# Reading side-chain swaps in a minibinder against a DUF6036 protein

The surface this binder covers is built largely from loops, flanked by helices and strands, and it mixes oily side chains with charges of both signs. It belongs to a DUF6036 domain-containing protein from Betaproteobacteria.

Target sequence: MFYLDLFRTLQEERVDYVVVGGLAINLHGVERATMDVDLVLAMDEGNLRRFLNAATRLQLKPTLPVPLEALCDAGQLDSWVREKHLIAFSLCSSSPNMPTVDIIVRPAVPFEAMHRNRIEKDIGGVSFRLASIEDLISLKTGTGRKQDASDIEALRVVARVTGKGI

Starting 81-residue minibinder: MAEKLRRNRDVVREALEDDDIGGVFERLPPEGLPDYLDSDDPLEREAIEDQAFVNVSSKFADAEDLREIAERFERDAAALE

Computed backbone of the complex, before any changes:
């Protein structure tokens, strides 16, 4: 329900996004518990304003003690990345049962590259845009996190089993 | 507040010692927007803001990020004393 409503709204508002993280890994067929939605967006002002419209329709609010419109303030985001260790600008519903939506503000793989290589899946009549297996592996390589090493191995297995060959 | 910040600092440092970087998010308590709105003290507001940024970013932080974050918690705690 939540995921379909989220991605339907992103589609209707014409938001340029790619799903990354645990949800993308799960959608590639890896059995992995995940609730949160991790997104990489085109970071131009036009796309960010379309995303804000979608977030408003979904009644999502920042988990940070800042206004939602701060996502559209490139100078403020750069300052937070530098001075506050901002990695993700996160949004949540007022309901305690709902997943967070995390916007990765400075992804290791640029949005344009991930978008070019994206995989589109249709689930329940709603289109999902996910990062390719290769880009997901790139995002997780060298992080030193045990979960990331496990995710890389699982993604390689999926790529081999699905007969991609290459 | 200072005591809470130092507990969070210790959570981060313990995760680094355990080589459990990815577990920091689950070890830190959740923080919310209402605490920020209730404070008139600029030092307390900054500490609450830092904690909120850390809670979200800890899901993605590497070891160097976490070391800097632990030091930030200590600086914020000391400033409140």
């Amino acid at each position: 329900m939540f995921y379909l409503d989220l991605f339907r709204t992103l589609q209707e508002e014409r938001v340029d996004y790619v799903v990354v993280g645990g949800l993308a890994i799960n959608l590639h067929g890896v059995e992995r518990a995940t609730m949160d939605v991790d997104l990489v967006l085109a970071m131009d002002e036009g796309n960010l304003r379309r995303f804000l419209n979608a977030a408003t329709r979904l009644q999502l609010k920042p988990t940070l003690p800042v206004p939602l419109e701060a996502l559209c303030d490139a100078g403020q985001l750069d300052s937070w990345v530098r001075e506050k260790h901002l990695i993700a600008f996160s949004l949540c519903s007022s309901s305690p049962n709902m997943p967070t939506v995390d916007i990765i503000v400075r992804p290791a793989v640029p949005f344009e590259a991930m978008h070019r290589n994206r995989i589109e899946k249709d689930i329940g009549g709603v289109s999902f845009r996910l990062a390719s297996i290769e880009d997901l592996i790139s995002l997780k390589t060298g992080t030193g996190r045990k979960q990331d090493a496990s995710d890389i191995e699982a993604l390689r297995v999926v790529a081999r089993v699905t007969g991609k060959g290459i | 507040m200072a005591e809470k910040l130092r507990r969070n600092r210790d959570v981060v440092r313990e995760a680094l010692e355990d080589d459990d970087i990815g577990g920091v998010f689950e070890r830190l308590p959740p923080e919310g927007l209402p605490d920020y709105l209730d404070s008139d003290d600029p030092l307390e507001r900054e500490a609450i803001e830092d904690q909120a940024f850390v809670n979200v970013s800890s899901k993605f932080a590497d070891a160097e990020d976490l070391r800097e974050i632990a030091e930030r918690f200590e600086r914020d705690a000391a400033a409140l004393e």

All structures and outcomes here are computed, and none is measured.

The binder's second helix runs past the target's Leu64, Trp80 and Lys84 toward Ile87 and Asp102. The following loop meets target Arg145, and the third helix lies against target His85. Every swap is in the binder, and each variant is compared with the baseline, the best design so far.

## Phe60 to His and Ala61 to Leu

What happens when a polar ring ends the second helix and its neighbor grows? The variant ranks higher and becomes the baseline.

Phe60 lay against the target's Asp38, Ile87, Ala88, Asp102 and Ile104. His60 keeps Ile87 and hydrogen-bonds to Asp102, plausibly suiting an acidic neighbor better. Leu61 retains the backbone hydrogen bond to target Arg145 and adds packing on Ile87. Either swap could be responsible.

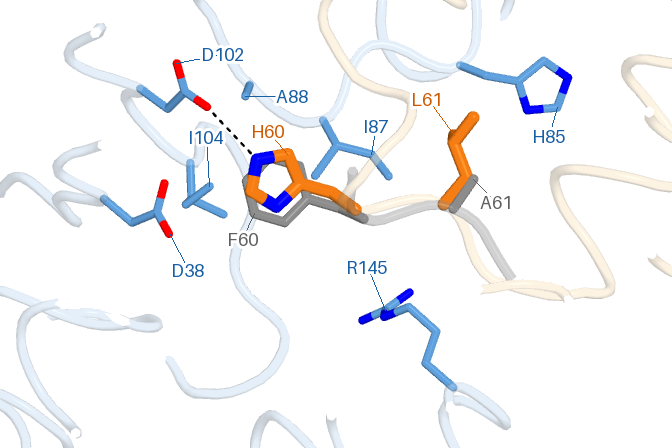
Phe60 to His and Ala61 to Leu near target Ile87, Asp102 and Arg145, with old side chains gray, new ones orange and target residues blue. The close-ups each come from a single predicted structure, whose polar contacts are dashed; the text counts only contacts that most of the models share.

## Pro34 to Arg, Ala52 to Val and Glu68 to Gln

How do three scattered swaps fare? They rank far lower, and the binder cannot be placed reliably.

Loop residue Pro34 had no lasting target contact, Ala52 grazed target Leu64, and Glu68 hydrogen-bonded to target His85. Losing proline's rigidity or glutamate's charge might matter, as might valine's poor fit to helices.

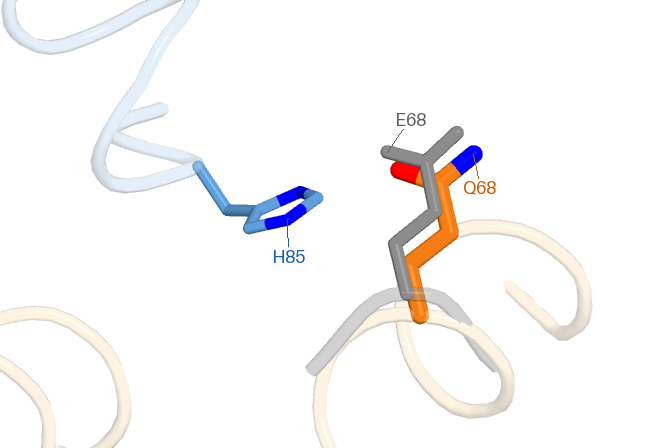
Glu68 to Gln beside target His85.

## Asp50 to Tyr

Can an aromatic ring replace an acid on the second helix? Here it is predicted to destabilize the complex greatly.

Asp50 formed a salt bridge with target Lys84, which tyrosine cannot do. With no dependable pose, that loss is only a possible explanation.

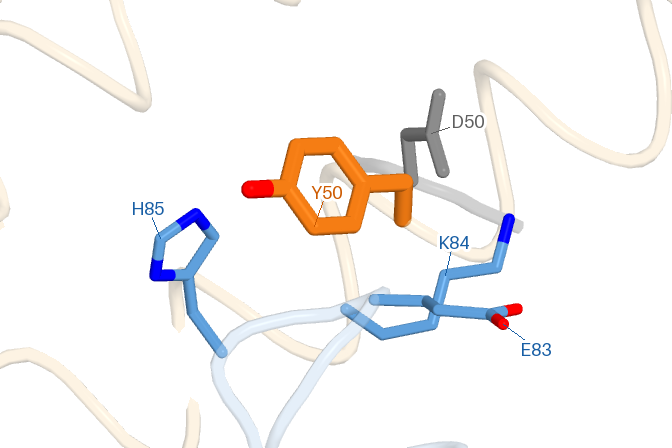
Asp50 to Tyr, overlaid on the earlier design's pose, near target Glu83, Lys84 and His85.

## Glu49 to Lys and Glu68 to Arg

What if two acids turn basic? The modelled interaction gets weaker, and the binder's position becomes uncertain.

Glu49 paired with target Lys84, and Glu68 with target His85. Lys49 would probably face a like charge, though Arg68 may share the blame.

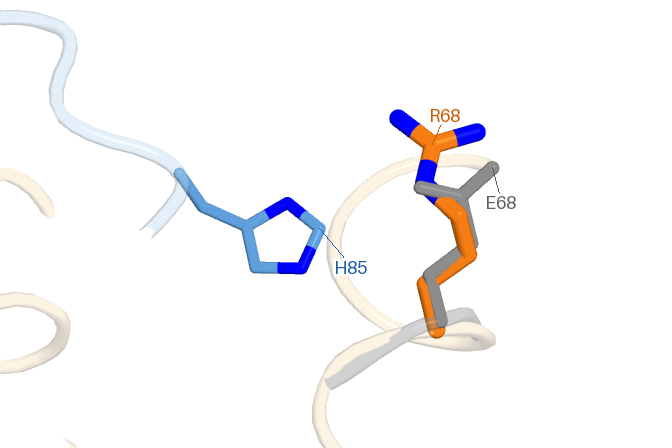
Glu68 to Arg beside target His85.

## Asp62 to Ile

Does the loop after the second helix accept an oily residue here? The variant ranks far worse, with no trustworthy pose.

Asp62 only brushed the target's Thr143 and Arg145, so its contacts do not explain the drop.

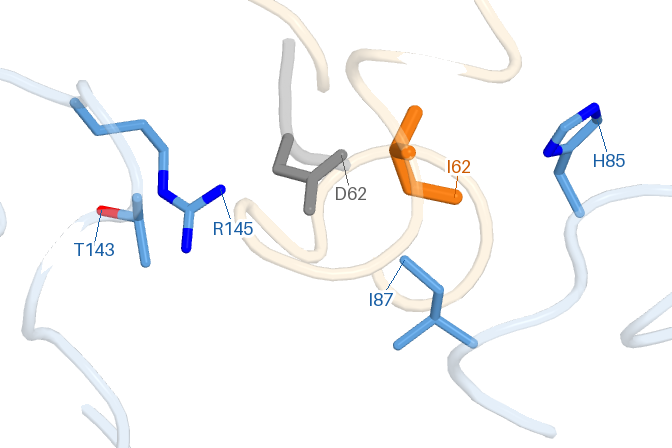
Asp62 to Ile, overlaid on the earlier design's pose, near target Thr143 and Arg145.

## Asp62 to Lys

And a positive charge at that position? It is predicted to be harmless but no improvement, so Asp62 stays.

Lys62 rests on target Thr143, and backbone bonding to target Arg145 shifts among neighboring binder residues. The negative charge appears dispensable. Perhaps this loop position simply prefers a polar side chain.

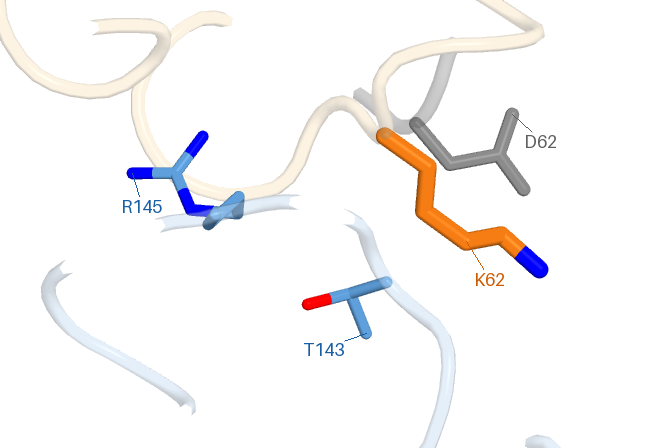
Asp62 to Lys beside target Thr143 and Arg145.

## Glu49 to Trp, Phe53 to Met and Leu61 to Tyr

What comes of moving aromatic rings around the interface? The modelled interaction gets stronger, and all three swaps enter the baseline.

Trp49 gives up the salt bridge to target Lys84 but spreads across that residue and the target's Leu64, Pro65 and Trp80. Met53 fills the same hydrophobic site as Phe53. Tyr61 keeps leucine's contacts, adding packing on target His85 and a hydrogen bond to its backbone. Broader coverage may explain the joint gain.

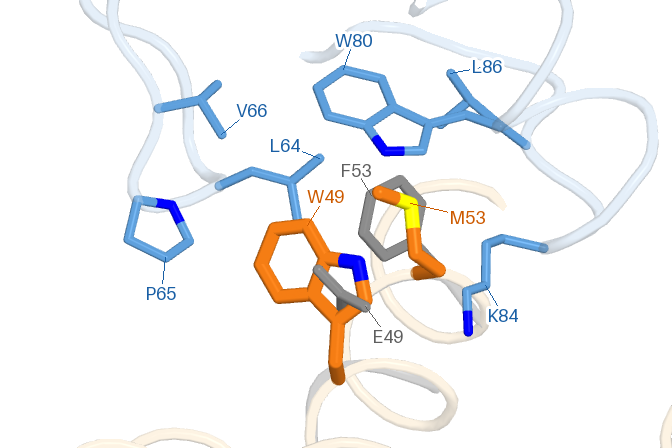
Phe53 to Met and Glu49 to Trp among target Leu64, Pro65, Trp80 and Lys84.

## Asp50 to Tyr on the new baseline

How does this swap fare with different neighbors? Now it is predicted to stabilize the complex, and it is kept.

Tyr50 trades the salt bridge for packing on target Lys84 and a hydrogen bond to target His85. Binder Glu68 also bonds to His85. Since the same swap ranked far lower earlier, its value seems to depend on the changes at 49, 53 or 61, which may hold the binder where the ring is useful.

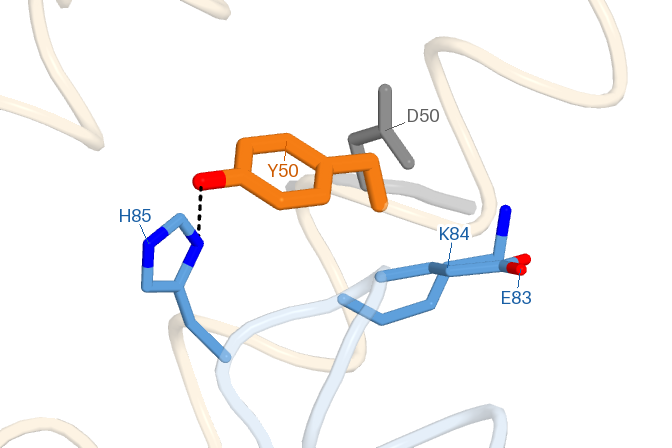
Asp50 to Tyr beside target Glu83, Lys84 and His85.

## Trp49 to Glu, Ser57 to Asn and Tyr61 to Leu

What if two earlier residues return alongside an asparagine? The variant ranks lower and is set aside.

Glu49 regains its salt bridge but gives up the target's Leu64, Pro65 and Val66. Asn57, like serine, hydrogen-bonds to the backbone of target Ile87 and Ala88. Leu61 loses tyrosine's hold on target His85 and Ile87. This variant alone cannot separate those effects.

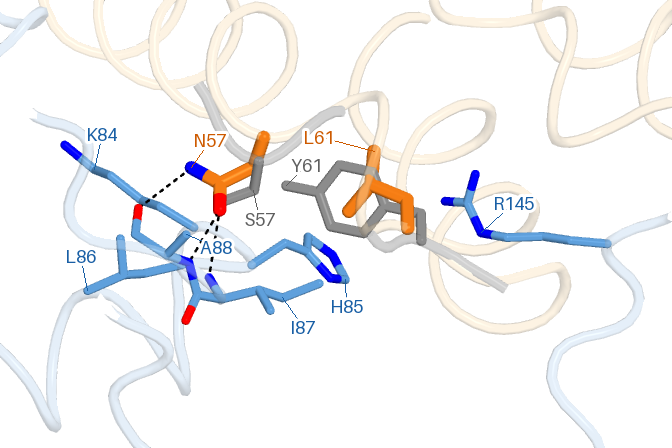
Ser57 to Asn and Tyr61 to Leu near target His85, Ile87, Ala88 and Arg145.

## Glu46 to Asp, Ala52 to Ile and Val56 to Met

How does the second helix take a shorter acid and two larger oily residues? The combination is predicted to be very harmful, leaving no reliable pose.

Glu46 made a salt bridge to target Lys84, which aspartate may struggle to reach. Ala52 and Val56 both sat by target Leu64, so crowding is another possibility.

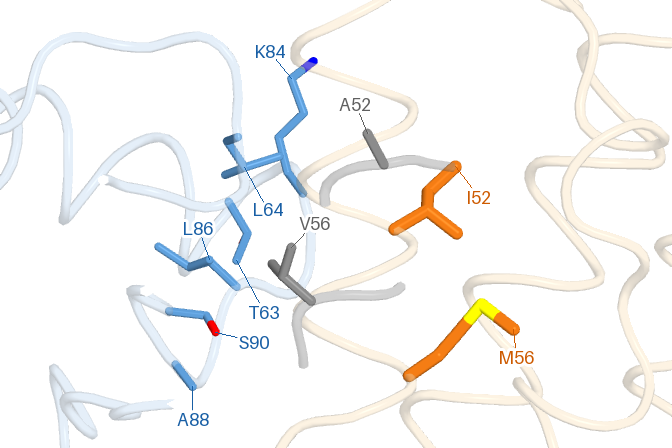
Val56 to Met and Ala52 to Ile, overlaid on the earlier design's pose, near target Thr63 and Leu64.

## Asp62 to Ile and Asp76 to Tyr

What about removing acids from both the loop and the third helix? The variant ranks worse, so both aspartates remain.

Ile62 touches target Thr143 just as Asp62 does in this baseline. Tyr76 skims target Lys84, where Asp76 had no stable contact. These contacts explain little, though isoleucine at 62 has again accompanied a decline.

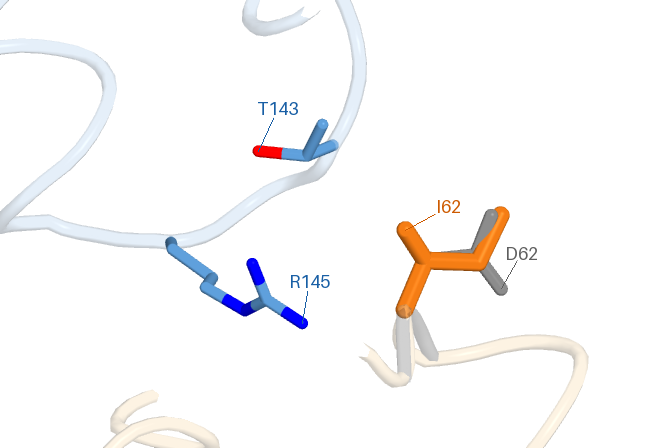
Asp62 to Ile beside target Thr143 and Arg145.

## Trp49 to Glu and Ser57 to Asn

What does this pair do with Tyr61 left in place? The ranking is essentially unchanged, and the baseline stands.

Glu49 again exchanges packing for a salt bridge to target Lys84, while Asn57 preserves serine's backbone bonds. The lower-ranking variant with this pair differed only by Leu61, which points to tyrosine as the better residue there. Trp49 looks replaceable, unless Asn57 offsets its loss.

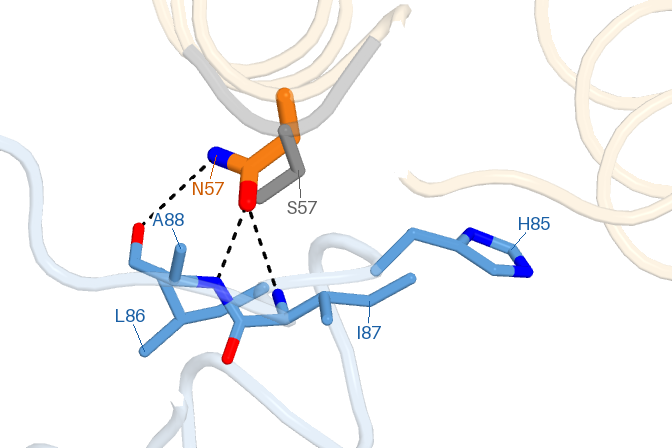
Ser57 to Asn beside target Leu86, Ile87 and Ala88.

## Val12 to Ile, Ala52 to Leu, Met53 to Phe and Ser57 to Asn

How does asparagine fare among several hydrophobic swaps? This variant ranks better, and all four carry forward.

Leu52 packs on the target's Leu64 and Pro65, while binder Trp49 withdraws from Leu64 and Lys84. Phe53 keeps methionine's partners. Asn57 maintains the backbone bonds and leans on target Leu86 instead of Ile87. Position 12, in the first helix, stays clear of the target. Fuller packing is a plausible cause, but no single swap is isolated.

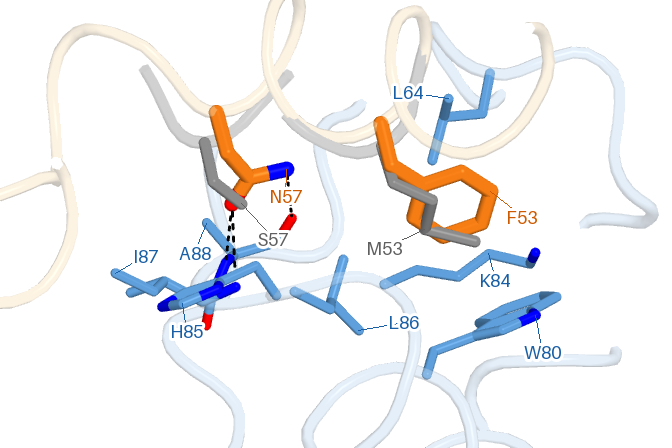
Met53 to Phe and Ser57 to Asn near target Leu64, Trp80, Leu86 and Ile87.

## Glu46 to Gln, Trp49 to Val, Leu52 to Val and Asn57 to Phe

What follows from changing charge and size along the second helix? The modelled interaction gets much weaker, and no convincing pose emerges.

Gln46 cannot form the salt bridge to target Lys84. The valines offer less reach toward target Pro65, and Phe57 cannot make asparagine's side-chain hydrogen bonds. Any of these could contribute.

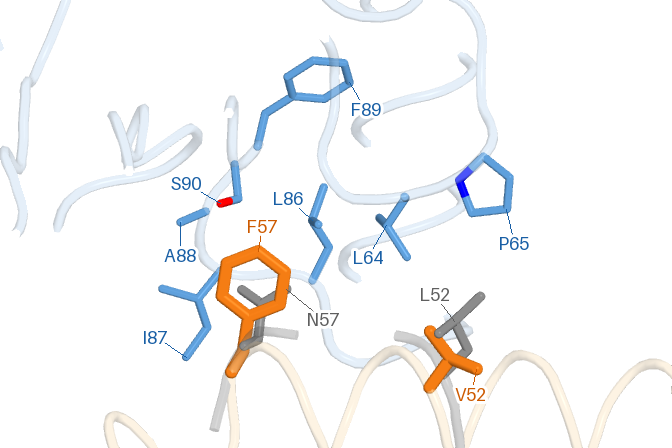
Asn57 to Phe and Leu52 to Val, overlaid on the earlier design's pose, near target Leu64, Pro65, Ile87 and Ala88.

## Tyr50 to Asp and Asn57 to Ser

What if these positions return to their starting residues? The change is predicted to be harmful and is dropped.

Asp50 recovers its salt bridge to target Lys84. Ser57 keeps the backbone bonds but leaves target Leu86 for Ile87, and binder His60 loses packing on target Ala88 and Asp102. The result fits the earlier gain from Tyr50, though serine may contribute.

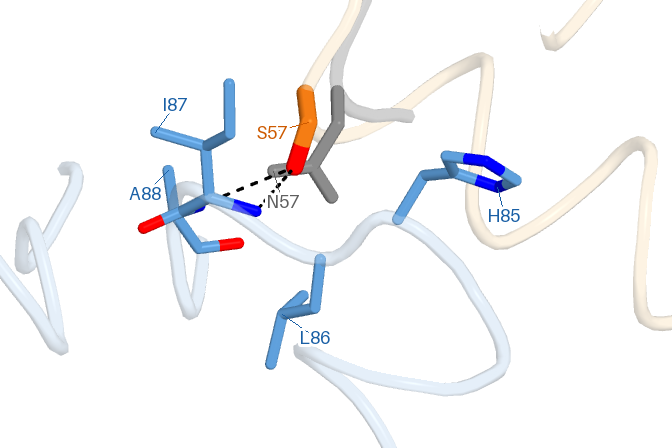
Asn57 to Ser beside target Leu86, Ile87 and Ala88.

## The resulting design

The best design overall is the variant that introduces Ile12, Leu52, Phe53 and Asn57, alongside the inherited Trp49, Tyr50, His60 and Tyr61. It ranks far higher than the start, with a confidently predicted interface.

Final sequence: MAEKLRRNRDVIREALEDDDIGGVFERLPPEGLPDYLDSDDPLEREAIWYQLFVNVNSKHYDAEDLREIAERFERDAAALE

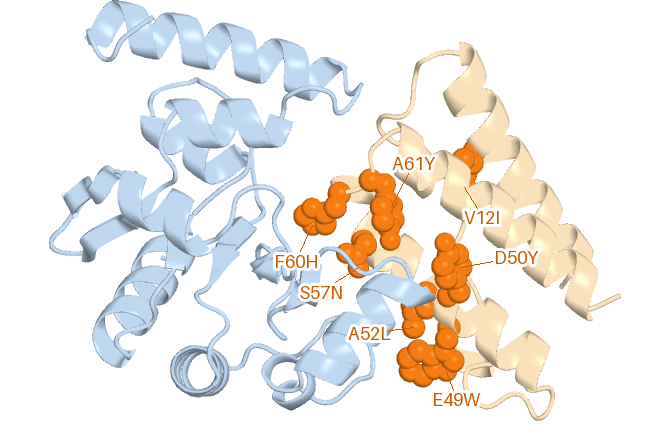
The final complex, with the target pale blue, the binder pale orange and side chains that differ from the start as orange spheres.

## What the predictions favor

The predictions favor hydrophobic cover over the target's Leu64, Pro65, Trp80 and Leu86, supplied by binder Trp49, Leu52, Phe53 and Val56. Methionine also serves at 53.

Around target Lys84 and His85, they favor tyrosine at binder position 61, and at 50 once its surroundings have changed. Binder Glu46 pairs with Lys84 and Glu68 with His85. Every variant altering either ranks lower, though always with other swaps present.

Position 57 suits a small polar side chain that bonds to the backbone of target Ile87 and Ala88. Binder Lys59 and His60 meet the acidic patch around target Asp102, while the backbones of Lys59 and Tyr61 bond to target Arg145.

The predictions argue against isoleucine at 62 and, more tentatively, positive charges at 49 and 68, valine or isoleucine at 52, and a bulky ring at 57. A swap that ranks poorly in one setting may still merit retesting after its neighbors change.